The starting design was a 93-residue helical minibinder directed at the tRNA threonylcarbamoyladenosine biosynthesis protein TsaE from Nitrospirota, and it rested its first two helices against the target. All structures and effects described here were predicted by a model rather than measured, and real binding may differ.

Target sequence: MGNVLKLLSGSEGETVAIGRKVGKYVKDRKIPVCLYGDLGAGKTTLIKGIGSAFGMSERDIGSASFLIVAEHDTVPPLYHIDLYRIEGGEALHELGIWEYMEGEGVAVVEWAERLGERPSDAVAIFLQSAGSAEREIIIEGLDEKDWNNL

Starting design: SLSYKIIARNIVANLAIMAKMKESDLEEVRKMMDELGYKELSPEELRELIEILKKALEEFLKEEEDEETKKIFKEQMEEAIKLVEEELKKKEQ

The predicted pose of the binder on its target:
Amino acid sequence: MGNVLKLLSGSEGETVAIGRKVGKYVKDRKIPVCLYGDLGAGKTTLIKGIGSAFGMSERDIGSASFLIVAEHDTVPPLYHIDLYRIEGGEALHELGIWEYMEGEGVAVVEWAERLGERPSDAVAIFLQSAGSAEREIIIEGLDEKDWNNL
Amino acid sequence: SLSYKIIARNIVANLAIMAKMKESDLEEVRKMMDELGYKELSPEELRELIEILKKALEEFLKEEEDEETKKIFKEQMEEAIKLVEEELKKKEQ
Repeated sequence: MGNVLKLLSGSEGETVAIGRKVGKYVKDRKIPVCLYGDLGAGKTTLIKGIGSAFGMSERDIGSASFLIVAEHDTVPPLYHIDLYRIEGGEALHELGIWEYMEGEGVAVVEWAERLGERPSDAVAIFLQSAGSAEREIIIEGLDEKDWNNL
Repeated sequence: SLSYKIIARNIVANLAIMAKMKESDLEEVRKMMDELGYKELSPEELRELIEILKKALEEFLKEEEDEETKKIFKEQMEEAIKLVEEELKKKEQ
């Protein structure tokens, strides 16, 4: 599990394209994706890209204040998890978050800071605004050769 | 659209969070219910949702020890169940 990728996105479209490539990487590997970054950093836009690799349309991915877990009937299943409201490890177990991350589908976790310790087998993605329309996207936990062959 | 099982899971989790934080706000419960899309469910799915929510209330009250938390969760869950029951009546008329 190896390299750190540093990417710069200049637009919403480029962020979607990066997300699609992430989705292609994790789909058949069944590797969970953990997203880090503040509100407005582009996490939902990235997830729309990830979902497109599973055949989802962008409107299938939304941001709702009360939607903690959404299951999408894709092959493999995609689980969109938003931990914004979660403040403790007991809540994670009660919701079965770890079962989603270790199960048959691909979990994509927003606000992964709330997990505490990063899962060892996850792709970790750090998003930060880099000025006006730019986003800095740092990806850890994937093989750079496999990424470059996508 | 979400399945009734996922809607139930989200309702229970959010109401538990609100109750443990001592937040009593029925308007917030109604907002949550609208966002989760329970009105799109069929009559059969609404009936199943009601049963899941009632069982979740019983289990929460059995396991939770803090009386104020239990009171808030009960009030909020009863409002959620009431909304689902009202929608079921509309669809069966």

On the binder's first helix, Ile6 packed against target Glu71, while Arg9 formed a salt bridge with that glutamate and a hydrogen bond to target Tyr100. Binder Asn10 hydrogen-bonded to the backbone of target Ile68 and Val69, and binder Asn14 to the backbone of target Phe66 and to target Arg85. From the second helix, binder Glu28, Lys31, Met32 and Glu35 gathered around target Phe66, and binder Leu36 lay against target Leu67. Each round mutated the binder and compared the result with the working design, the best found up to that point.

With Ile17Gln in place in round 1, the target was predicted to be engaged less well than by the starting design. Ile17, on the first helix, had packed against target Arg85. The glutamine instead lay against target Glu87 and hydrogen-bonded to its backbone. A polar amide must shed water to make such a bond, so the gain probably did not repay the lost packing. The mutation was dropped.

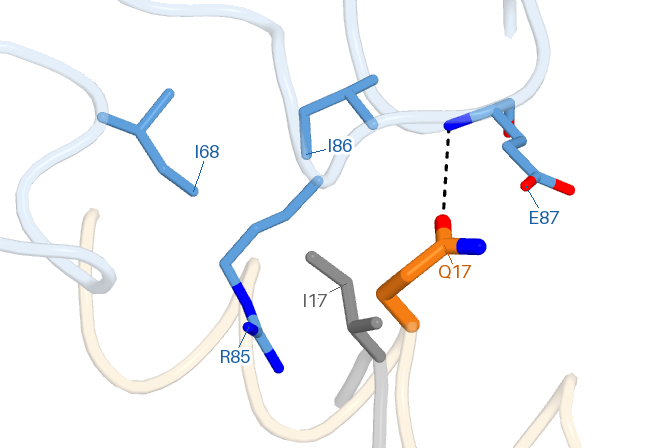
Ile17Gln near target Ile68, Arg85, Ile86 and Glu87, with the old side chain in gray, the new one in orange and target residues in blue. Throughout, dashed lines are the polar contacts of just the one model drawn; a bond that most other predictions lack is treated as absent in the text.

In round 2, the interaction made by the Glu64Asp variant kept about the predicted strength of the working design. Neither acid made lasting contact with the target from this binder loop. Shortening a side chain away from the interface while preserving its charge seemed to matter little, and Glu64 stayed.

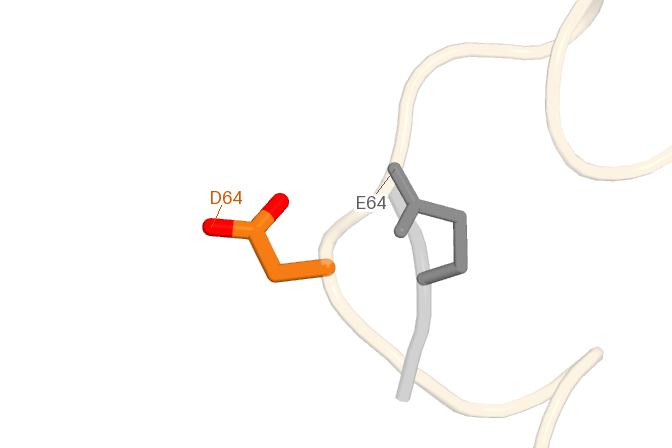
Glu64Asp, with the old binder laid onto the new pose and no target residue close enough to draw.

As far as predicted binding went, Lys20Tyr in round 3 was detrimental. Lys20, on the first helix, had only grazed target Glu94, whereas the tyrosine packed against target Glu90. A flexible, positive side chain may suit these acidic neighbors better than a neutral aromatic ring, even with little direct contact. Lysine was retained.

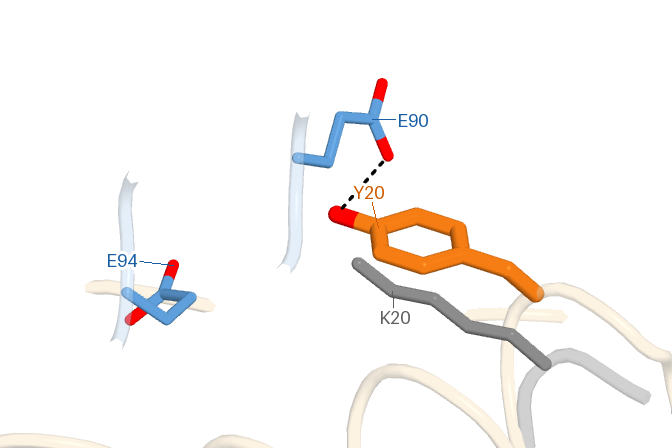
Lys20Tyr beside target Glu90 and Glu94.

Carrying Asn10Ile, the modelled complex in round 4 appeared more stable than that of the working design. Asn10, on the first helix, had packed against target Leu67 and hydrogen-bonded to the backbone of target Ile68 and Val69. Isoleucine could not make those bonds, but it packed against both Leu67 and Glu71 of the target, and the binder shifted position. Binder Asn14 took over the bonds to the Ile68 and Val69 backbone, and binder Ile6 gained packing against target Asp73. Binder Leu2 lost its contact with target Leu67, Arg9 its hydrogen bond to target Tyr100, and Ala13 its packing against target Leu95.

The likely benefit was that a hydrophobic side chain now covered the target leucine while another asparagine, a helical turn along, satisfied the backbone groups. This variant became the working design.

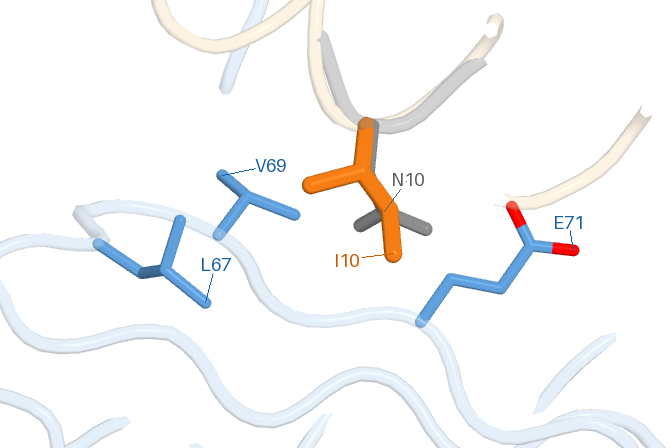
Asn10Ile with target Leu67, Val69 and Glu71, the old binder laid onto the new pose.

With Arg9Leu in place in round 5, the target was predicted to be engaged far worse than by the working design. Arg9 had reached from the first helix to form a salt bridge with Glu71 on a target strand. The variant could not be placed reliably on the target, so its contacts were unknown. Leucine has neither a charge nor a hydrogen-bonding side chain to offer a carboxylate, which suggested that the ion pair helped hold the binder in position. Arg9 was kept.

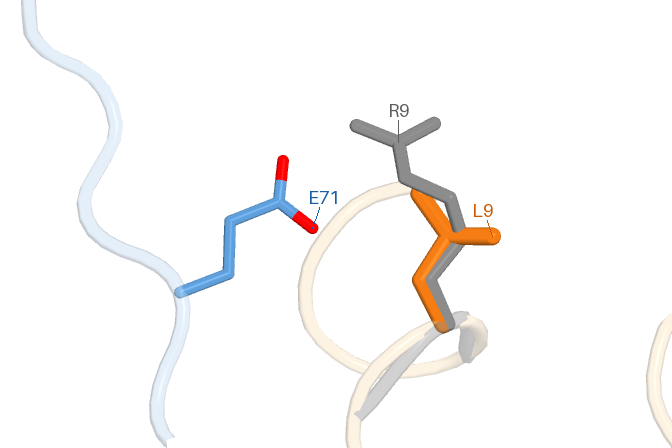
Arg9Leu near target Glu71, with the variant laid onto the earlier design's pose.

In round 6, the interaction made by the Met18Leu variant gained predicted strength over the working design. In the shifted pose, Met18 on the first helix had only brushed target Ile68 and Arg85. Leucine packed against Ile68. Its branched, less flexible side chain plausibly fitted this hydrophobic loop residue better and gave up less freedom on binding. The working design became Asn10Ile/Met18Leu.

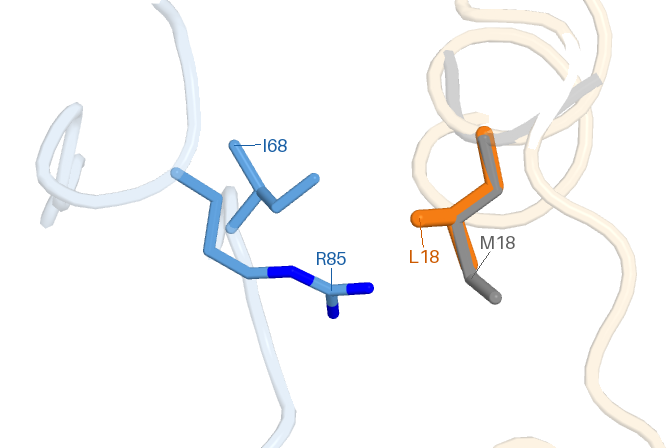
Met18Leu beside target Ile68 and Arg85.

For predicted binding to the target, Ile6Thr in round 7 was strongly detrimental. Ile6, early in the first helix, had packed against target Glu71 and Asp73, and the smaller, more polar threonine made only slight contact with either. Binder Arg9 gained a salt bridge to target Asp73, but this did not compensate. The nonpolar bulk of isoleucine appeared useful even beside acidic residues, whose side chains also offer carbon atoms to pack against. The mutation was discarded.

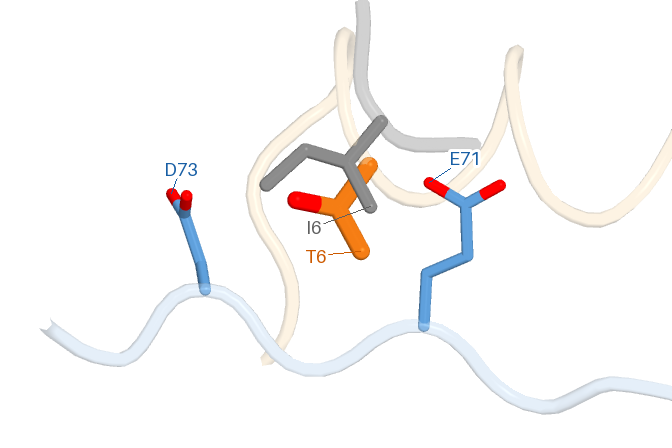
Ile6Thr beside target Glu71 and Asp73.

Carrying Lys31Gly, the complex in round 8 was predicted to be more stable than that of the working design. Lys31, on the second helix, had packed against target Phe66, and glycine was left with only a marginal contact. The contacts did not explain the gain, and glycine usually destabilizes a helix. Removing a long, charged side chain may have eased crowding around the aromatic ring. The mutation was carried forward, giving Asn10Ile/Met18Leu/Lys31Gly.

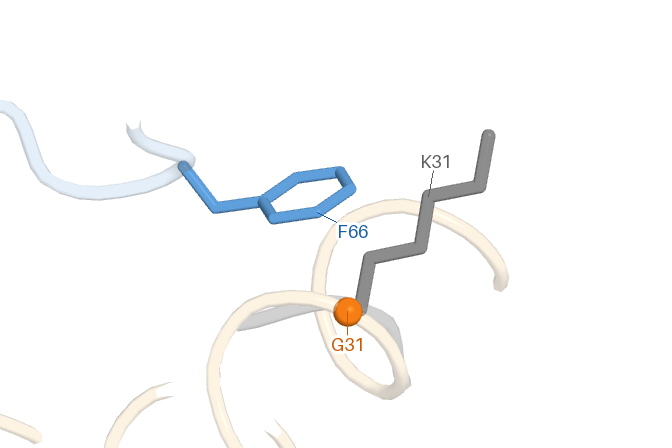
Lys31Gly beside target Phe66.

With Ser24Leu in place in round 9, the target was predicted to be engaged about as well as by the working design. In the loop between the binder's first two helices, neither serine nor leucine held a contact with the target. The added hydrophobic surface apparently found no partner there, and Ser24 remained.

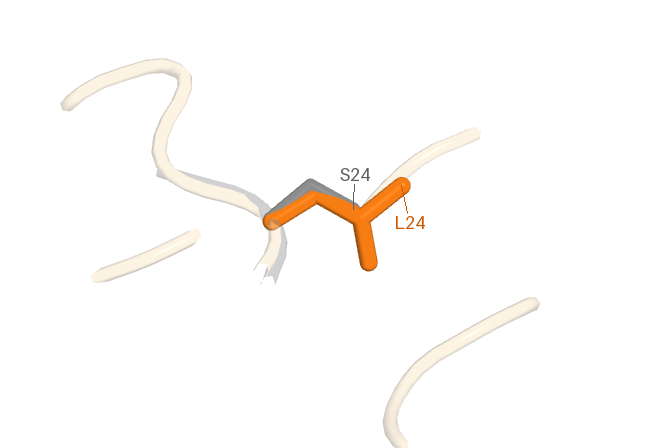
Ser24Leu, with no target residue close enough to draw.

Round 10 applied Ile6Thr to the working design that now included Gly31, and the interaction lost predicted strength, though less sharply than in round 7. This time the threonine packed against target Asp73 and hydrogen-bonded to it, but it lacked the isoleucine's packing against target Glu71. Both results were consistent with a need for nonpolar contact spanning the two acidic residues. Ile6 was again retained.

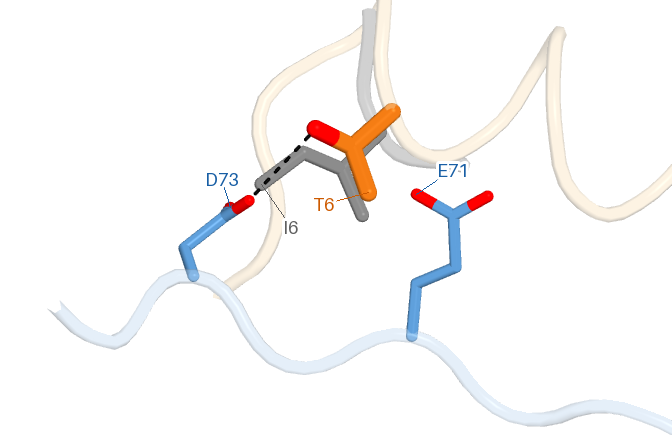
Ile6Thr in the Gly31 background, with target Glu71 and Asp73.

In terms of predicted binding, Ala13Val in round 11 was detrimental. Ala13, on the first helix, had made only glancing contact with target Tyr100, while valine packed against both Val69 and Tyr100 of the target. More contact therefore did not mean a better design. The branched side chain may have crowded a tight space, and valine also favors helices less than alanine does. Alanine was kept.

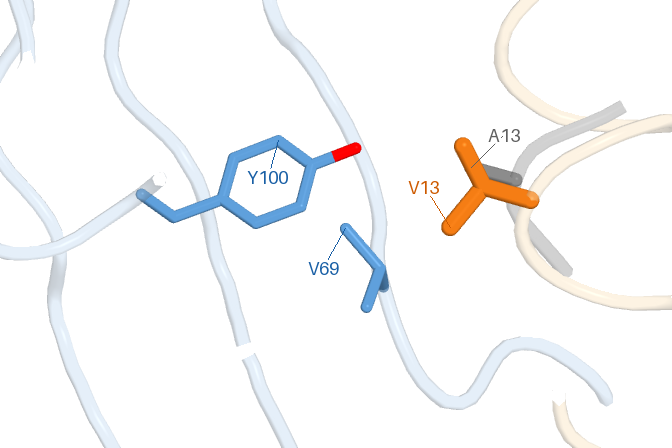
Ala13Val beside target Val69 and Tyr100.

Carrying Lys71Arg, the modelled complex in round 12 appeared about as stable as that of the working design. Binder position 71 lay on the fourth helix, where neither residue made persistent contact with the target. The exchange preserved the positive charge and was not adopted.

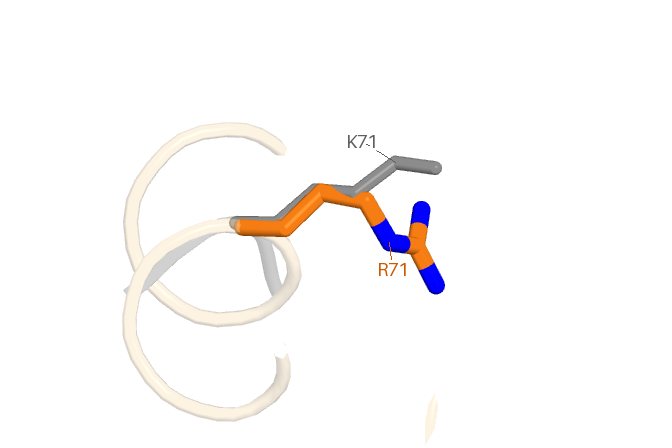
Lys71Arg, with no target residue near enough to show.

With Val84Ala in place in round 13, the target was predicted to be engaged less well than by the working design. This position was also on the fourth helix and held no target contact before or after, so the interface offered no explanation. A smaller side chain may have loosened the binder's own packing. Val84 stayed.

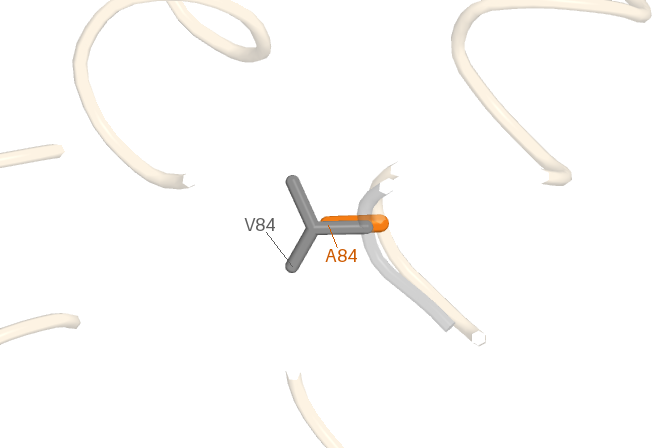
Val84Ala, with no target residue within drawing distance.

In round 14, the interaction made by the Leu2Met variant roughly kept the predicted strength of the working design. Leu2, in the binder's N-terminal loop, had skimmed target Glu71 and Asp73, and methionine made no lasting contact. That peripheral touch seemed to contribute little, and the working design was unchanged.

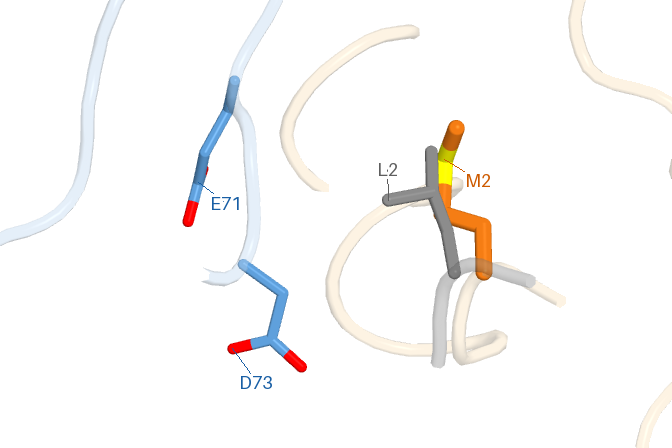
Leu2Met near target Glu71 and Asp73.

As far as predicted binding went, Val12Thr in round 15 was about neutral. Although position 12 was on the first helix, neither side chain maintained contact with the target. Replacing a methyl group with a similarly sized hydroxyl appeared tolerable there, but the mutation was not carried forward.

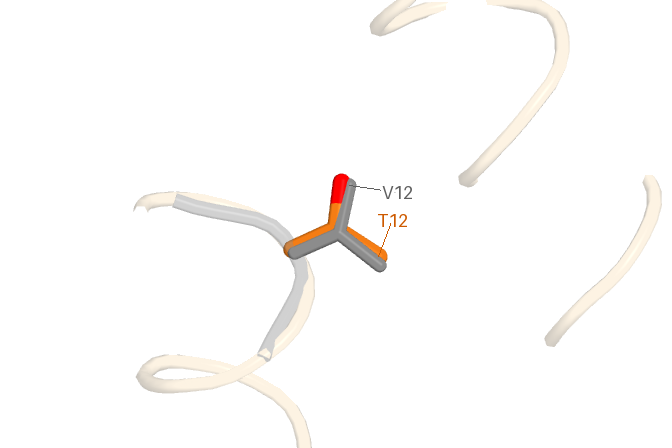
Val12Thr, with no target residue close enough to draw.

Carrying Ile6Tyr, the modelled complex in round 16 appeared far less stable than that of the working design. Where isoleucine had packed against target Glu71 and Asp73, tyrosine packed against target His72 and Asp73 and hydrogen-bonded to the aspartate. Further along, binder Met21 lost its packing against target Arg85, hinting that the large ring disturbed how the binder sat. Like threonine, tyrosine gave up the packing against Glu71, and a bond to Asp73 apparently could not replace it. The mutation was dropped.

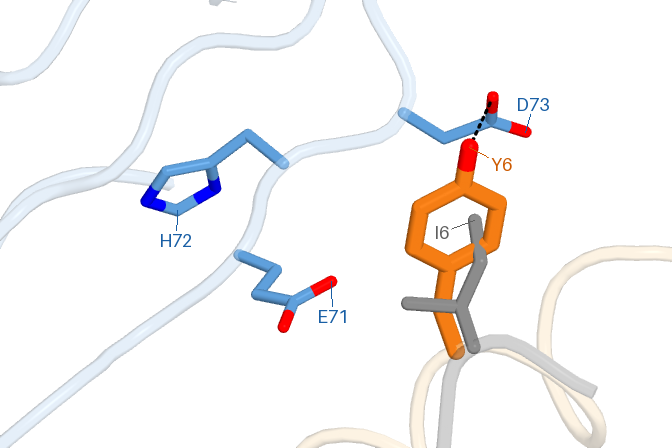
Ile6Tyr with target Glu71, His72 and Asp73.

With Arg9His in place in round 17, the target was predicted to be engaged worse than by the working design. The arginine's salt bridge with target Glu71 became a hydrogen bond, and binder Leu36 lost its packing against target Leu67. Histidine is shorter and mostly uncharged at neutral pH. Its remaining polar link may explain why the loss was milder than with leucine at this position, but Arg9 was retained.

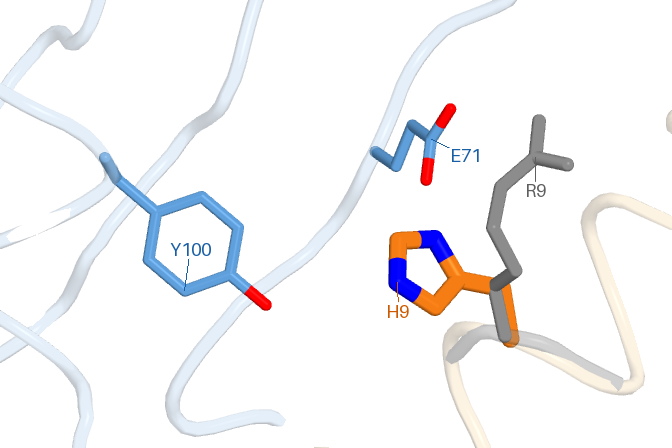
Arg9His with target Glu71 and Tyr100.

In round 18, the interaction made by the Asn14His variant lost much predicted strength against the working design. Asn14, on the first helix, had packed against target Leu67 and hydrogen-bonded to the backbone of target Ile68 and Val69. The model found no dependable placement for the variant. An asparagine amide can donate and accept hydrogen bonds in a small space, and the bulkier histidine ring probably could not reproduce that geometry. Asn14 was kept.

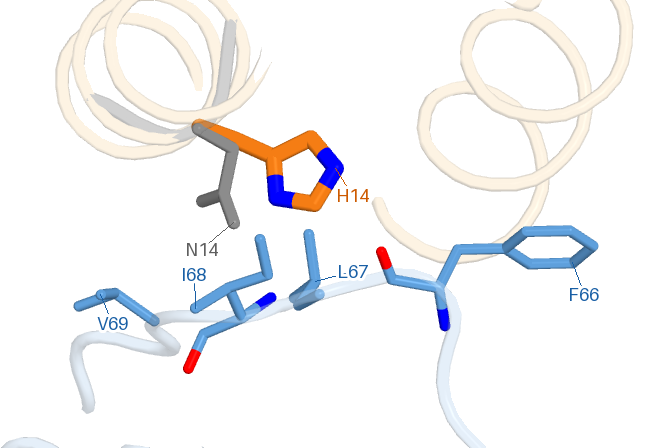
Asn14His with target Phe66, Leu67, Ile68 and Val69, the variant laid onto the earlier design's pose.

The best design overall was Asn10Ile/Met18Leu/Lys31Gly. It was predicted to bind far better than the starting design, and its interface was modelled with confidence.

Final design: SLSYKIIARIIVANLAILAKMKESDLEEVRGMMDELGYKELSPEELRELIEILKKALEEFLKEEEDEETKKIFKEQMEEAIKLVEEELKKKEQ

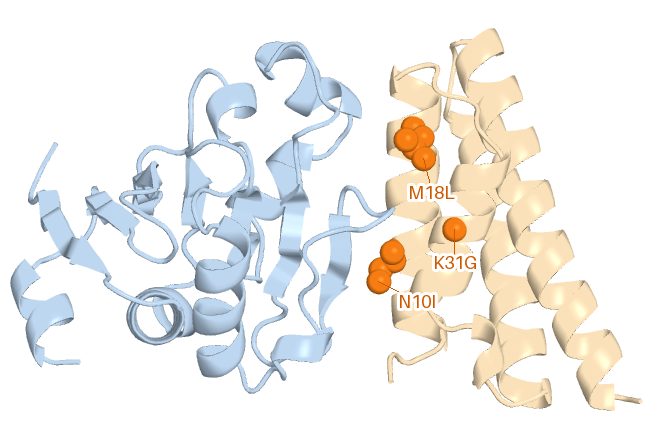
The whole final complex, with the target in pale blue, the binder in pale orange and the side chains that differ from the start as orange spheres.

The predictions favored a binder whose first helix followed the target from Leu67 to Asp73, with a few polar anchors set among hydrophobic contacts. The anchors were a long, positive arginine at binder position 9, paired with target Glu71, and a compact asparagine at 14, bonded to the backbone of target Ile68 and Val69. Medium-sized aliphatic side chains suited the positions around them: Ile6 against target Glu71 and Asp73, Ile10 against Leu67 and Glu71, Ile17 against Ile68 and Ile97, and Leu18 against Ile68. Small residues were preferred at binder positions 13 and 31, though the reason for glycine at 31 remained uncertain. Lysine was preferred to tyrosine at 20, and in the final model it bonded to the backbone of target Glu94 and packed against target Leu95.

Other contacts completed the final interface but were not tested by mutation. Binder Met21 packed against target Arg85, Ile86 and Leu95, binder Glu23 and Glu28 formed salt bridges with target Arg85, and binder Glu28, Met32, Glu35 and Leu36 lined the target loop from Ser65 to Leu67.

The predictions argued against removing the charge at binder position 9, enlarging the side chain at 13 or 14, shrinking the one at 84, or trading aliphatic packing at 6 or 17 for a new hydrogen bond. They favored keeping the salt bridge and the backbone hydrogen bonds intact and fitting nonpolar side chains closely around them.